# A helical minibinder against the toxin RelE

The starting design was a 69-residue minibinder that rested its second and third helices, and the loop between them, on the addiction module toxin RelE from Bacteroidota.

Target sequence: MPIFALKKIEAIIGKQEFFEIIIDGKSQYEDFCDKIKGNQQYNSELKTILSYMDLVANLQSLPEKRFKDITLAKETVKEYEFKSKNLRAYAFHIKKTGKLVAYWGFKNSQKKDIVKFRSIKKQYLQSLEK

Starting binder: QLSERELRRRAARFLAELRRRYPNGRLDANGDGRISAEELNREAIRYFSRDNPVTAIRLLRVVREQWRQ

Here is the predicted structure of the unmutated complex.
């Protein structure tokens, strides 16, 4: 069972709180930032996705091409996809009004990334039952 | 960390330039006559491309607030 920690994304301020996930001491957000550093287009897109999260935190509407509910039919914990041209971020609902950003990836690995995201969600929710 | 005064100054400079480029308030290629929050965000992200993500998001928030006024 991985050890999970949450870190509030302090740059996002609104009625909904956003958290990044730390898995076994490793920040998934920081690891992704390292992966894309040196690519100016991807770094611009990272800011775009963070800005979409800030808008959602402040209850603003976004078109489905930018922010999509990807919750499977039988799941009670909502799942979300934030999108830019080349990047994706995946979050699920936590607490009363929060979102936990659990996985970052690229458009062209979306199918594999969603499977990994859902695995992390399952493990995290199970860790709360202990 | 940029002070609130510096954030407001930089946001105001961006908005002044945006208004000069789009004097009728039309930024939207769909022609609805007003700038959407998404469109404003896109322009601001381009303008603040050299700022780190935390600073950029803080600037975007101030931009949205000043645009509403």
């Amino acid at each position: 069972m991985p050890i999970f920690a949450l870190k509030k994304i302090e740059a996002i301020i609104g009625k909904q709180e956003f958290f990044e996930i730390i898995i076994d001491g490793k920040s998934q957000y920081e690891d992704f930032c390292d992966k894309i550093k040196g690519n100016q287009q991807y770094n611009s897109e990272l800011k775009t996705i963070l800005s979409y999260m800030d808008l959602v935190a402040n209850l603003q509407s976004l078109p489905e091409k930018r922010f999509k509910d990807i919750t499977l039919a039988k799941e009670t914990v909502k799942e979300y996809e934030f999108k830019s041209k080349n990047l994706r971020a995946y979050a699920f609902h936590i607490k009363k009004t929060g979102k936990l950003v659990a996985y970052w990836g690229f458009k062209n690995s979306q199918k594999k990334d969603i499977v990994k995201f859902r695995s992390i969600k399952k493990q995290y929710l199970q860790s709360l039952e202990k | 960390q940029l002070s609130e005064r510096e954030l407001r100054r930089r946001a105001a400079r961006f908005l002044a330039e945006l208004r000069r480029r789009y004097p009728n308030g039309r930024l939207d290629a769909n022609g609805d006559g007003r700038i959407s929050a998404e469109e404003l965000n896109r322009e601001a992200i381009r303008y603040f491309s050299r700022d780190n993500p935390v600073t950029a998001i803080r600037l975007l928030r101030v931009v949205r607030e000043q645009w509403r006024q």

At the centre, binder I45, P53 and A56 packed around target K47, while binder I57 covered target A11, L50, S51 and D54. Charge pairs flanked this core: binder E38 with target R66, and binder R61 and R64 with target D54.

Binding was never measured, and all structures and outcomes here were computed. Each mutant was built on and compared with the incumbent, the best design up to that point.

## 1. V54S and I57V

In the binder's third helix, V54 lay against target A11, and I57 spanned target A11, L50, S51 and D54. With V54S and I57V, predicted binding came out stronger than for the start.

The serine only grazed A11, the valine kept every partner but S51, and binder P53 gained target L46. Smaller side chains may have let the helix settle differently, though neither change was tested alone. Both were carried forward.

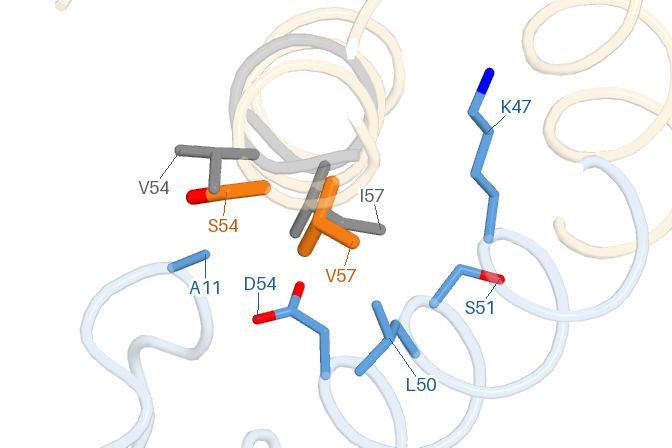
V54S and I57V near target A11, K47, L50, S51 and D54, with old side chains gray, new ones orange and target residues blue. Throughout, dashed lines are the polar contacts of just the one model drawn; some don't hold up in repeat predictions, and the text doesn't count them.

## 2. F48I and N52Q

Binder F48, in the second helix, and N52, in the following loop, each brushed target K47. The predicted verdict on F48I with N52Q was that binding worsened.

The isoleucine packed on K47 and hydrogen-bonded to it through the backbone, while the glutamine stayed marginal. Binder E38 gained target L62 and P63, but binder P53 lost target L46. These mixed shifts did not clearly explain the decline.

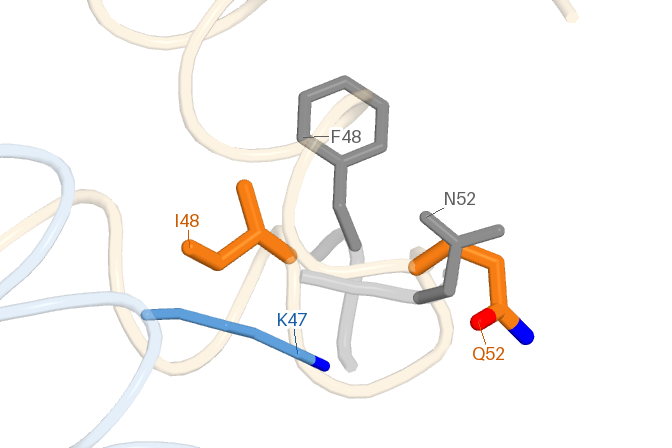
F48I and N52Q beside target K47.

## 3. E38P

Binder E38, in the second helix, lay against target R66 and formed a salt bridge with it. The mutant carrying E38P fell far short of the incumbent in predicted binding.

The model could not place it reliably. Proline removes both the charge and a backbone hydrogen-bond donor, so either the lost bridge or a disturbed helix could have been responsible.

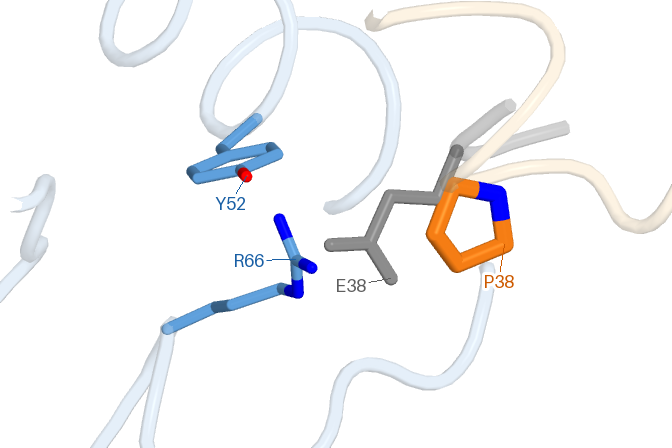
E38P with target Y52 and R66.

## 4. R61K

Binder R61, in the third helix, hydrogen-bonded to the backbone of target A11, packed on target I13 and formed a salt bridge with target D54. R61K was predicted to weaken the interaction greatly.

No dependable pose emerged. Lysine keeps the positive charge, so the site probably also needed arginine's reach and its flat guanidinium group, which can donate hydrogen bonds in several directions.

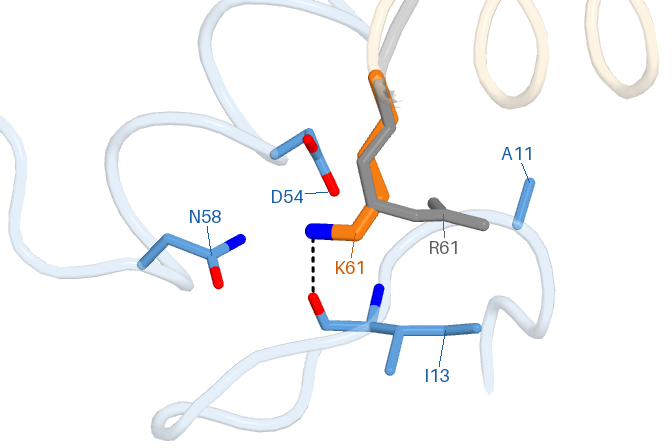
R61K with target A11, I13, D54 and N58.

## 5. F48M and R61M

Binder F48 skimmed target K47, while binder R61 linked target A11, I13 and D54. In the F48M and R61M mutant, modelled recognition of the target was far poorer.

Its position on the target was uncertain. Methionine cannot supply arginine's polar bonds, a plausible cause, although F48M may have contributed.

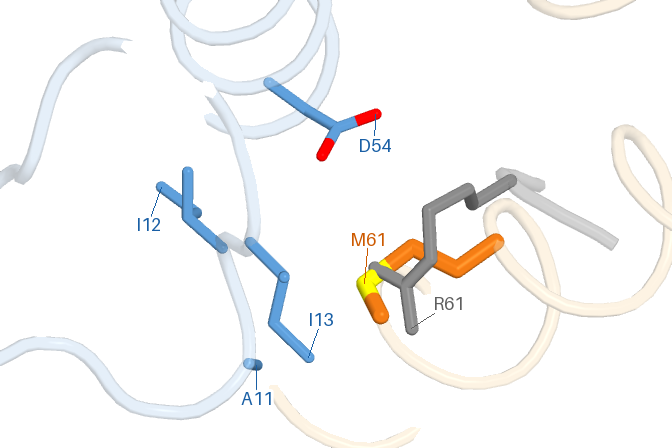
R61M with target A11, I12, I13 and D54.

## 6. V57E and R61Q

Binder V57 sat on target A11, L50 and D54, one helical turn from binder R61 and its bridge to D54. Modelling V57E with R61Q suggested far poorer binding.

No convincing complex formed. The pair would put an acid beside the target's aspartate while removing a positive partner, and either effect might have been costly.

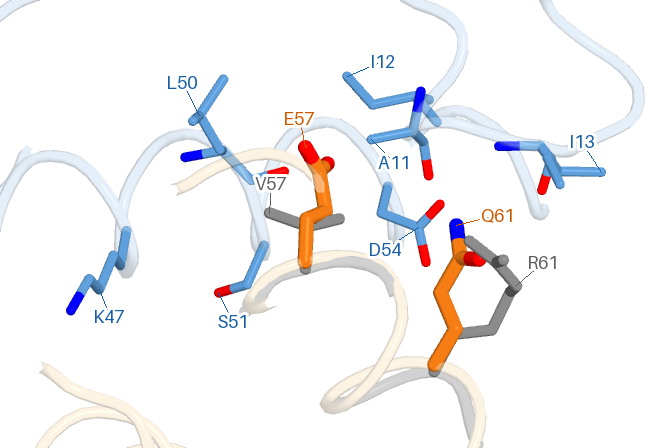
V57E and R61Q, laid onto the incumbent's pose, near target A11, I13, L50 and D54.

## 7. N52R and A56P

Binder N52 had only a glancing contact with target K47, whereas A56, in the third helix, packed against it. With N52R and A56P, predicted binding came out far weaker than for the incumbent.

The docking was unreliable. Arginine could have repelled the lysine, or proline could have distorted the helix.

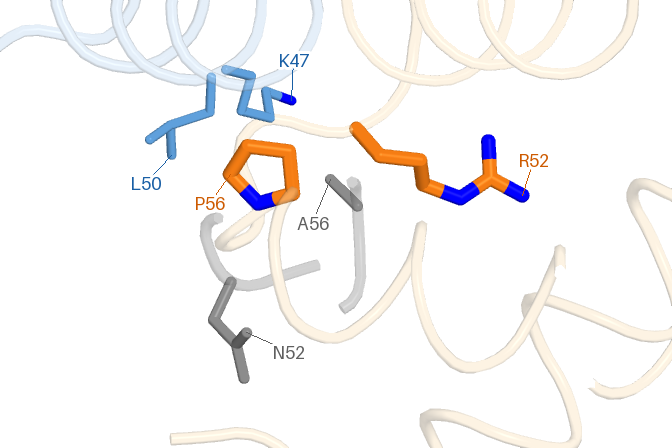
N52R and A56P near target K47 and L50.

## 8. R61I

Binder R61 combined packing on target I13 with polar bonds to target A11 and D54. The computed verdict on R61I was that binding worsened sharply.

The model settled on no trustworthy arrangement. Isoleucine might suit the nonpolar I13, but it is short and can replace neither polar bond.

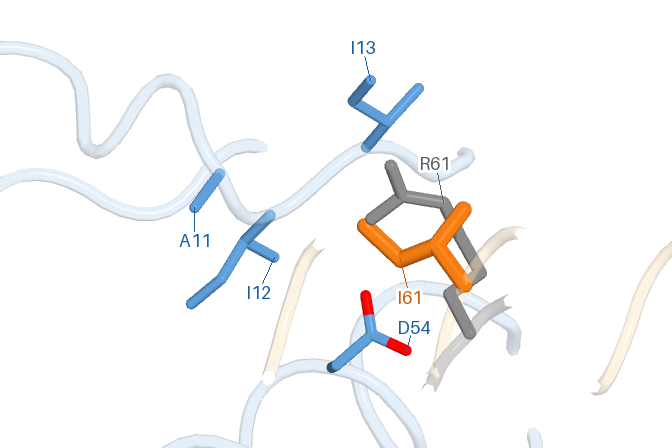
R61I with target A11, I12, I13 and D54.

## 9. P53V and V57L

Binder P53, at the start of the third helix, rested on target L46, and binder V57 on target A11, L50 and D54. The mutant carrying P53V and V57L underperformed the incumbent in predicted binding.

The new valine met target K47 and L50 instead of L46, and the leucine exchanged D54 for S51. Binder A56 lost target K47, while binder N41 gained target L55. The altered shapes may have nudged the helix out of its seat.

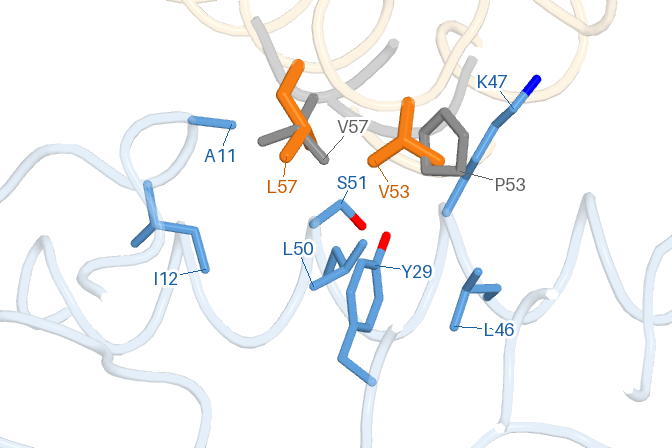
P53V and V57L near target A11, L46, K47, L50 and S51.

## 10. E38K and A56Q

Binder E38 paired with target R66, and binder A56 packed on target K47. Together, E38K and A56Q were predicted to weaken the interaction severely.

The binding mode was unresolved. Reversing the charge opposite R66 probably turned attraction into repulsion, though the larger glutamine might also have crowded K47.

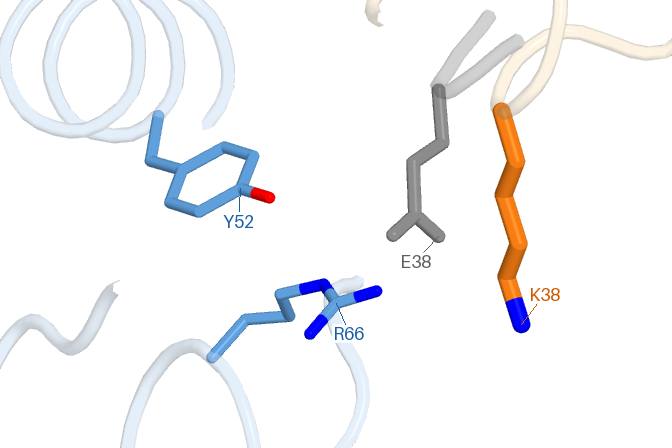
E38K, laid onto the incumbent's pose, with target Y52 and R66.

## 11. R61L and R68N

Binder R61 engaged target A11, I13 and D54, whereas R68, near the binder's end, scarcely reached target Q60. In the R61L and R68N mutant, predicted recognition was far poorer.

No reliable placement was found. Loss of R61's polar bonds was the likelier cause, given the earlier single changes there.

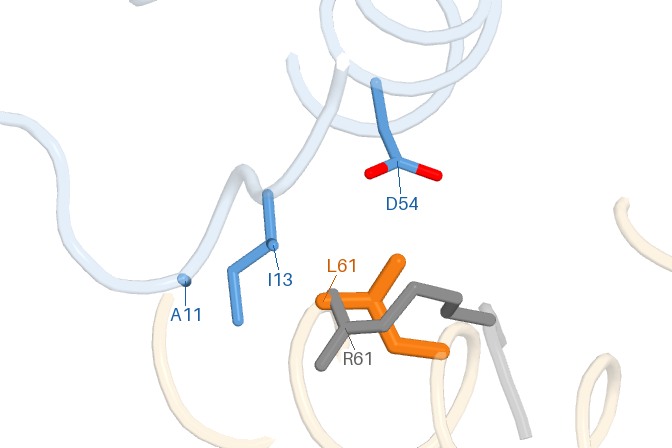
R61L with target A11, I13 and D54.

## 12. S54F

Binder S54 made only faint contact with target A11. Modelling S54F suggested better binding.

The phenylalanine packed against target I9, A11, Y29 and L50, although binder V57 lost its contact with A11. The ring apparently covered a hydrophobic patch that serine had left open. This change was carried forward.

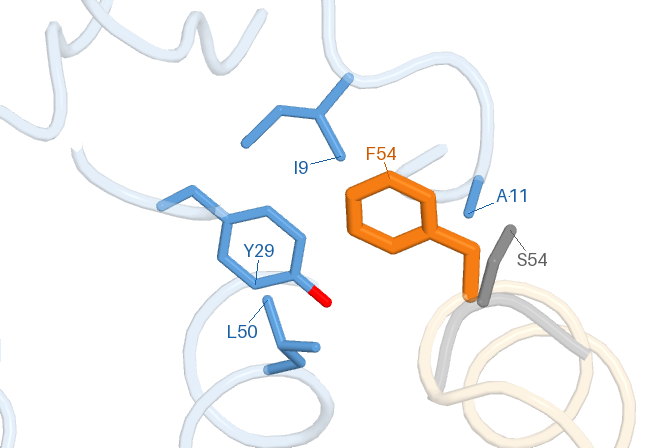
S54F with target I9, A11, Y29 and L50.

## 13. R61Y

Binder R61 still held the backbone of target A11 and the side chains of target I13 and D54. With R61Y, predicted binding came out weaker than for the incumbent.

The tyrosine kept the I13 packing but neither polar bond. Binder P53, V57 and R58 gained target K47, A11 and I13, respectively, which apparently did not compensate. The milder loss than in earlier mutants at this position could have reflected either the tyrosine or support from binder F54.

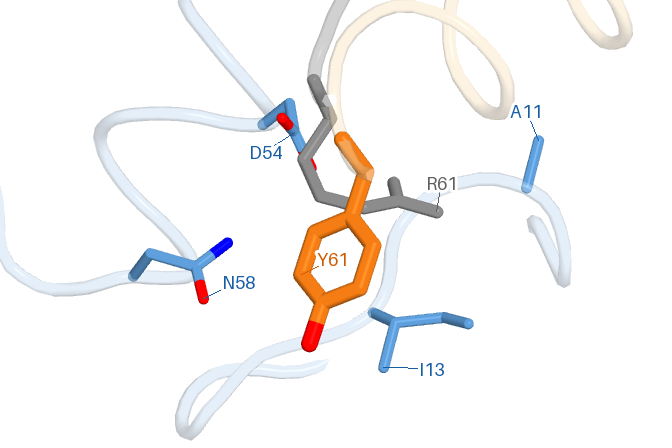
R61Y with target A11, I13, D54 and N58.

## 14. L40V and A56T

Binder L40, in the second helix, had no consistent target contact, while binder A56 packed on target K47. The predicted verdict on L40V with A56T was that binding improved.

The valine stayed out of the interface. The threonine preserved the packing and added a hydrogen bond to K47, and binder V57 regained target A11. That bond offered a plausible explanation, but an indirect effect of L40V could not be excluded. Both changes were kept.

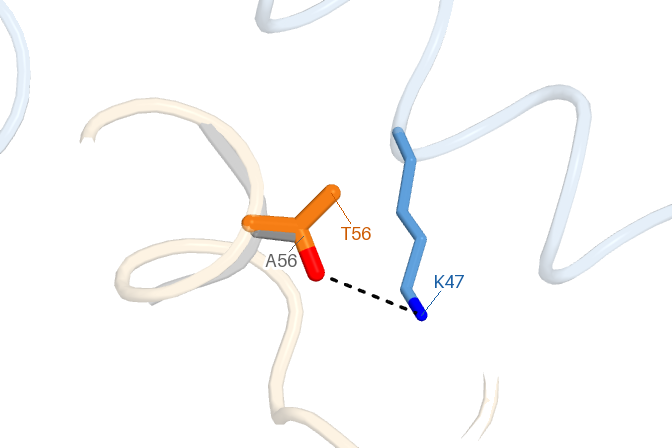
A56T beside target K47.

## 15. F54I and V57I

Binder F54 covered target I9, A11, Y29 and L50, next to binder V57 on target A11, L50 and D54. The mutant carrying F54I and V57I trailed the incumbent in predicted binding.

Binder I54 only skimmed the patch, and I57 traded D54 for S51. Binder I45 lost target S44, R64 lost target L55, and R61 lost its hydrogen bond to target A11. Binder R42 also approached the like-charged target R66. Poorer fit at the two changed positions may have shifted the whole interface.

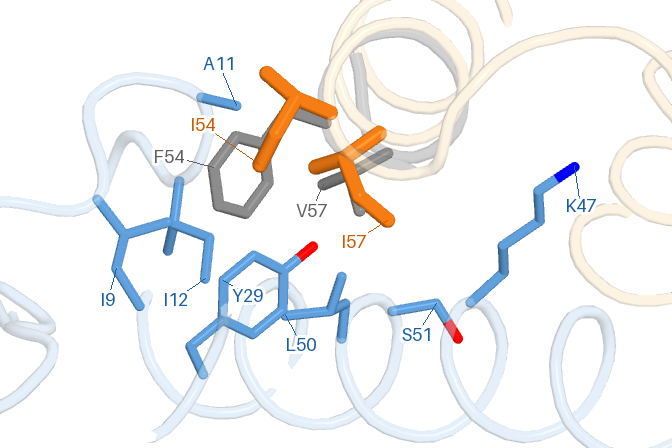
F54I and V57I near target I9, A11, Y29, L50 and S51.

## 16. F54L and R58H

Binder F54 lay across target I9, A11, Y29 and L50, and binder R58, a turn further along, packed on A11. F54L with R58H was predicted to weaken the interaction greatly.

The leucine kept only A11 and Y29, while the histidine still met A11. Binder R61 lost its bridge to target D54, and binder R64 lost target L55. Reduced coverage and the broken bridge probably both mattered, though the two changes could not be separated.

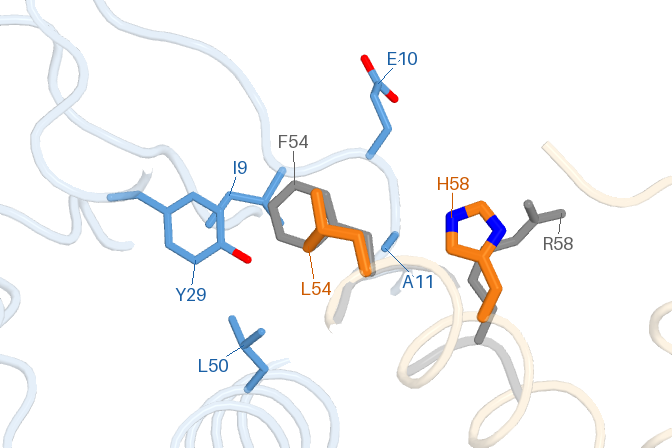
F54L and R58H near target I9, A11, Y29 and L50.

## What the target wants

The best design was mutant 14, which differed from the start by L40V, V54F, A56T and I57V. Its predicted binding was far better, and its interface was modelled with confidence.

Final binder: QLSERELRRRAARFLAELRRRYPNGRLDANGDGRISAEEVNREAIRYFSRDNPFTTVRLLRVVREQWRQ

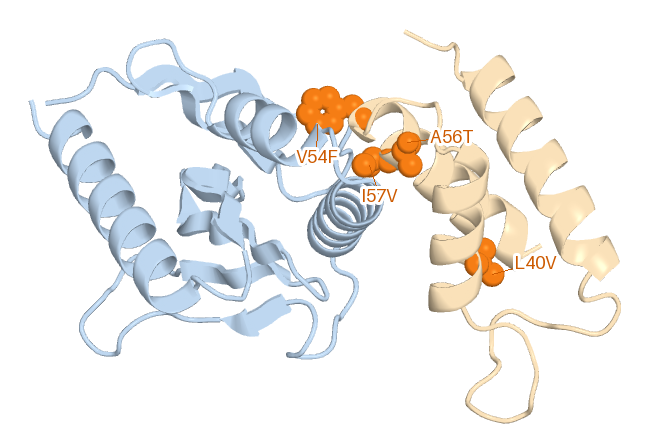
The final complex, with the target pale blue, the binder pale orange and side chains that differ from the start as orange spheres.

The predictions favored a third helix carrying phenylalanine at binder position 54, over target I9, A11, Y29 and L50, and arginine at 61, joining target A11, I13 and D54. Single changes supported both choices, and even lysine could not stand in for that arginine.

On evidence from paired changes, they also favored a compact valine at binder 57, proline at 53 against target L46, and threonine at 56. The threonine joined binder I45 and the backbones of F48 and D51 in holding target K47. At the flanks, the preferred design kept binder E38 opposite target R66 and binder R64 beside target D54.

The changes to avoid, by these predictions, were any tested replacement of binder R61 and proline at 38. Less certainly, they included smaller aliphatic residues in place of F54, bulkier ones at 57, proline or glutamine at 56, and like charges facing target K47, D54 or R66.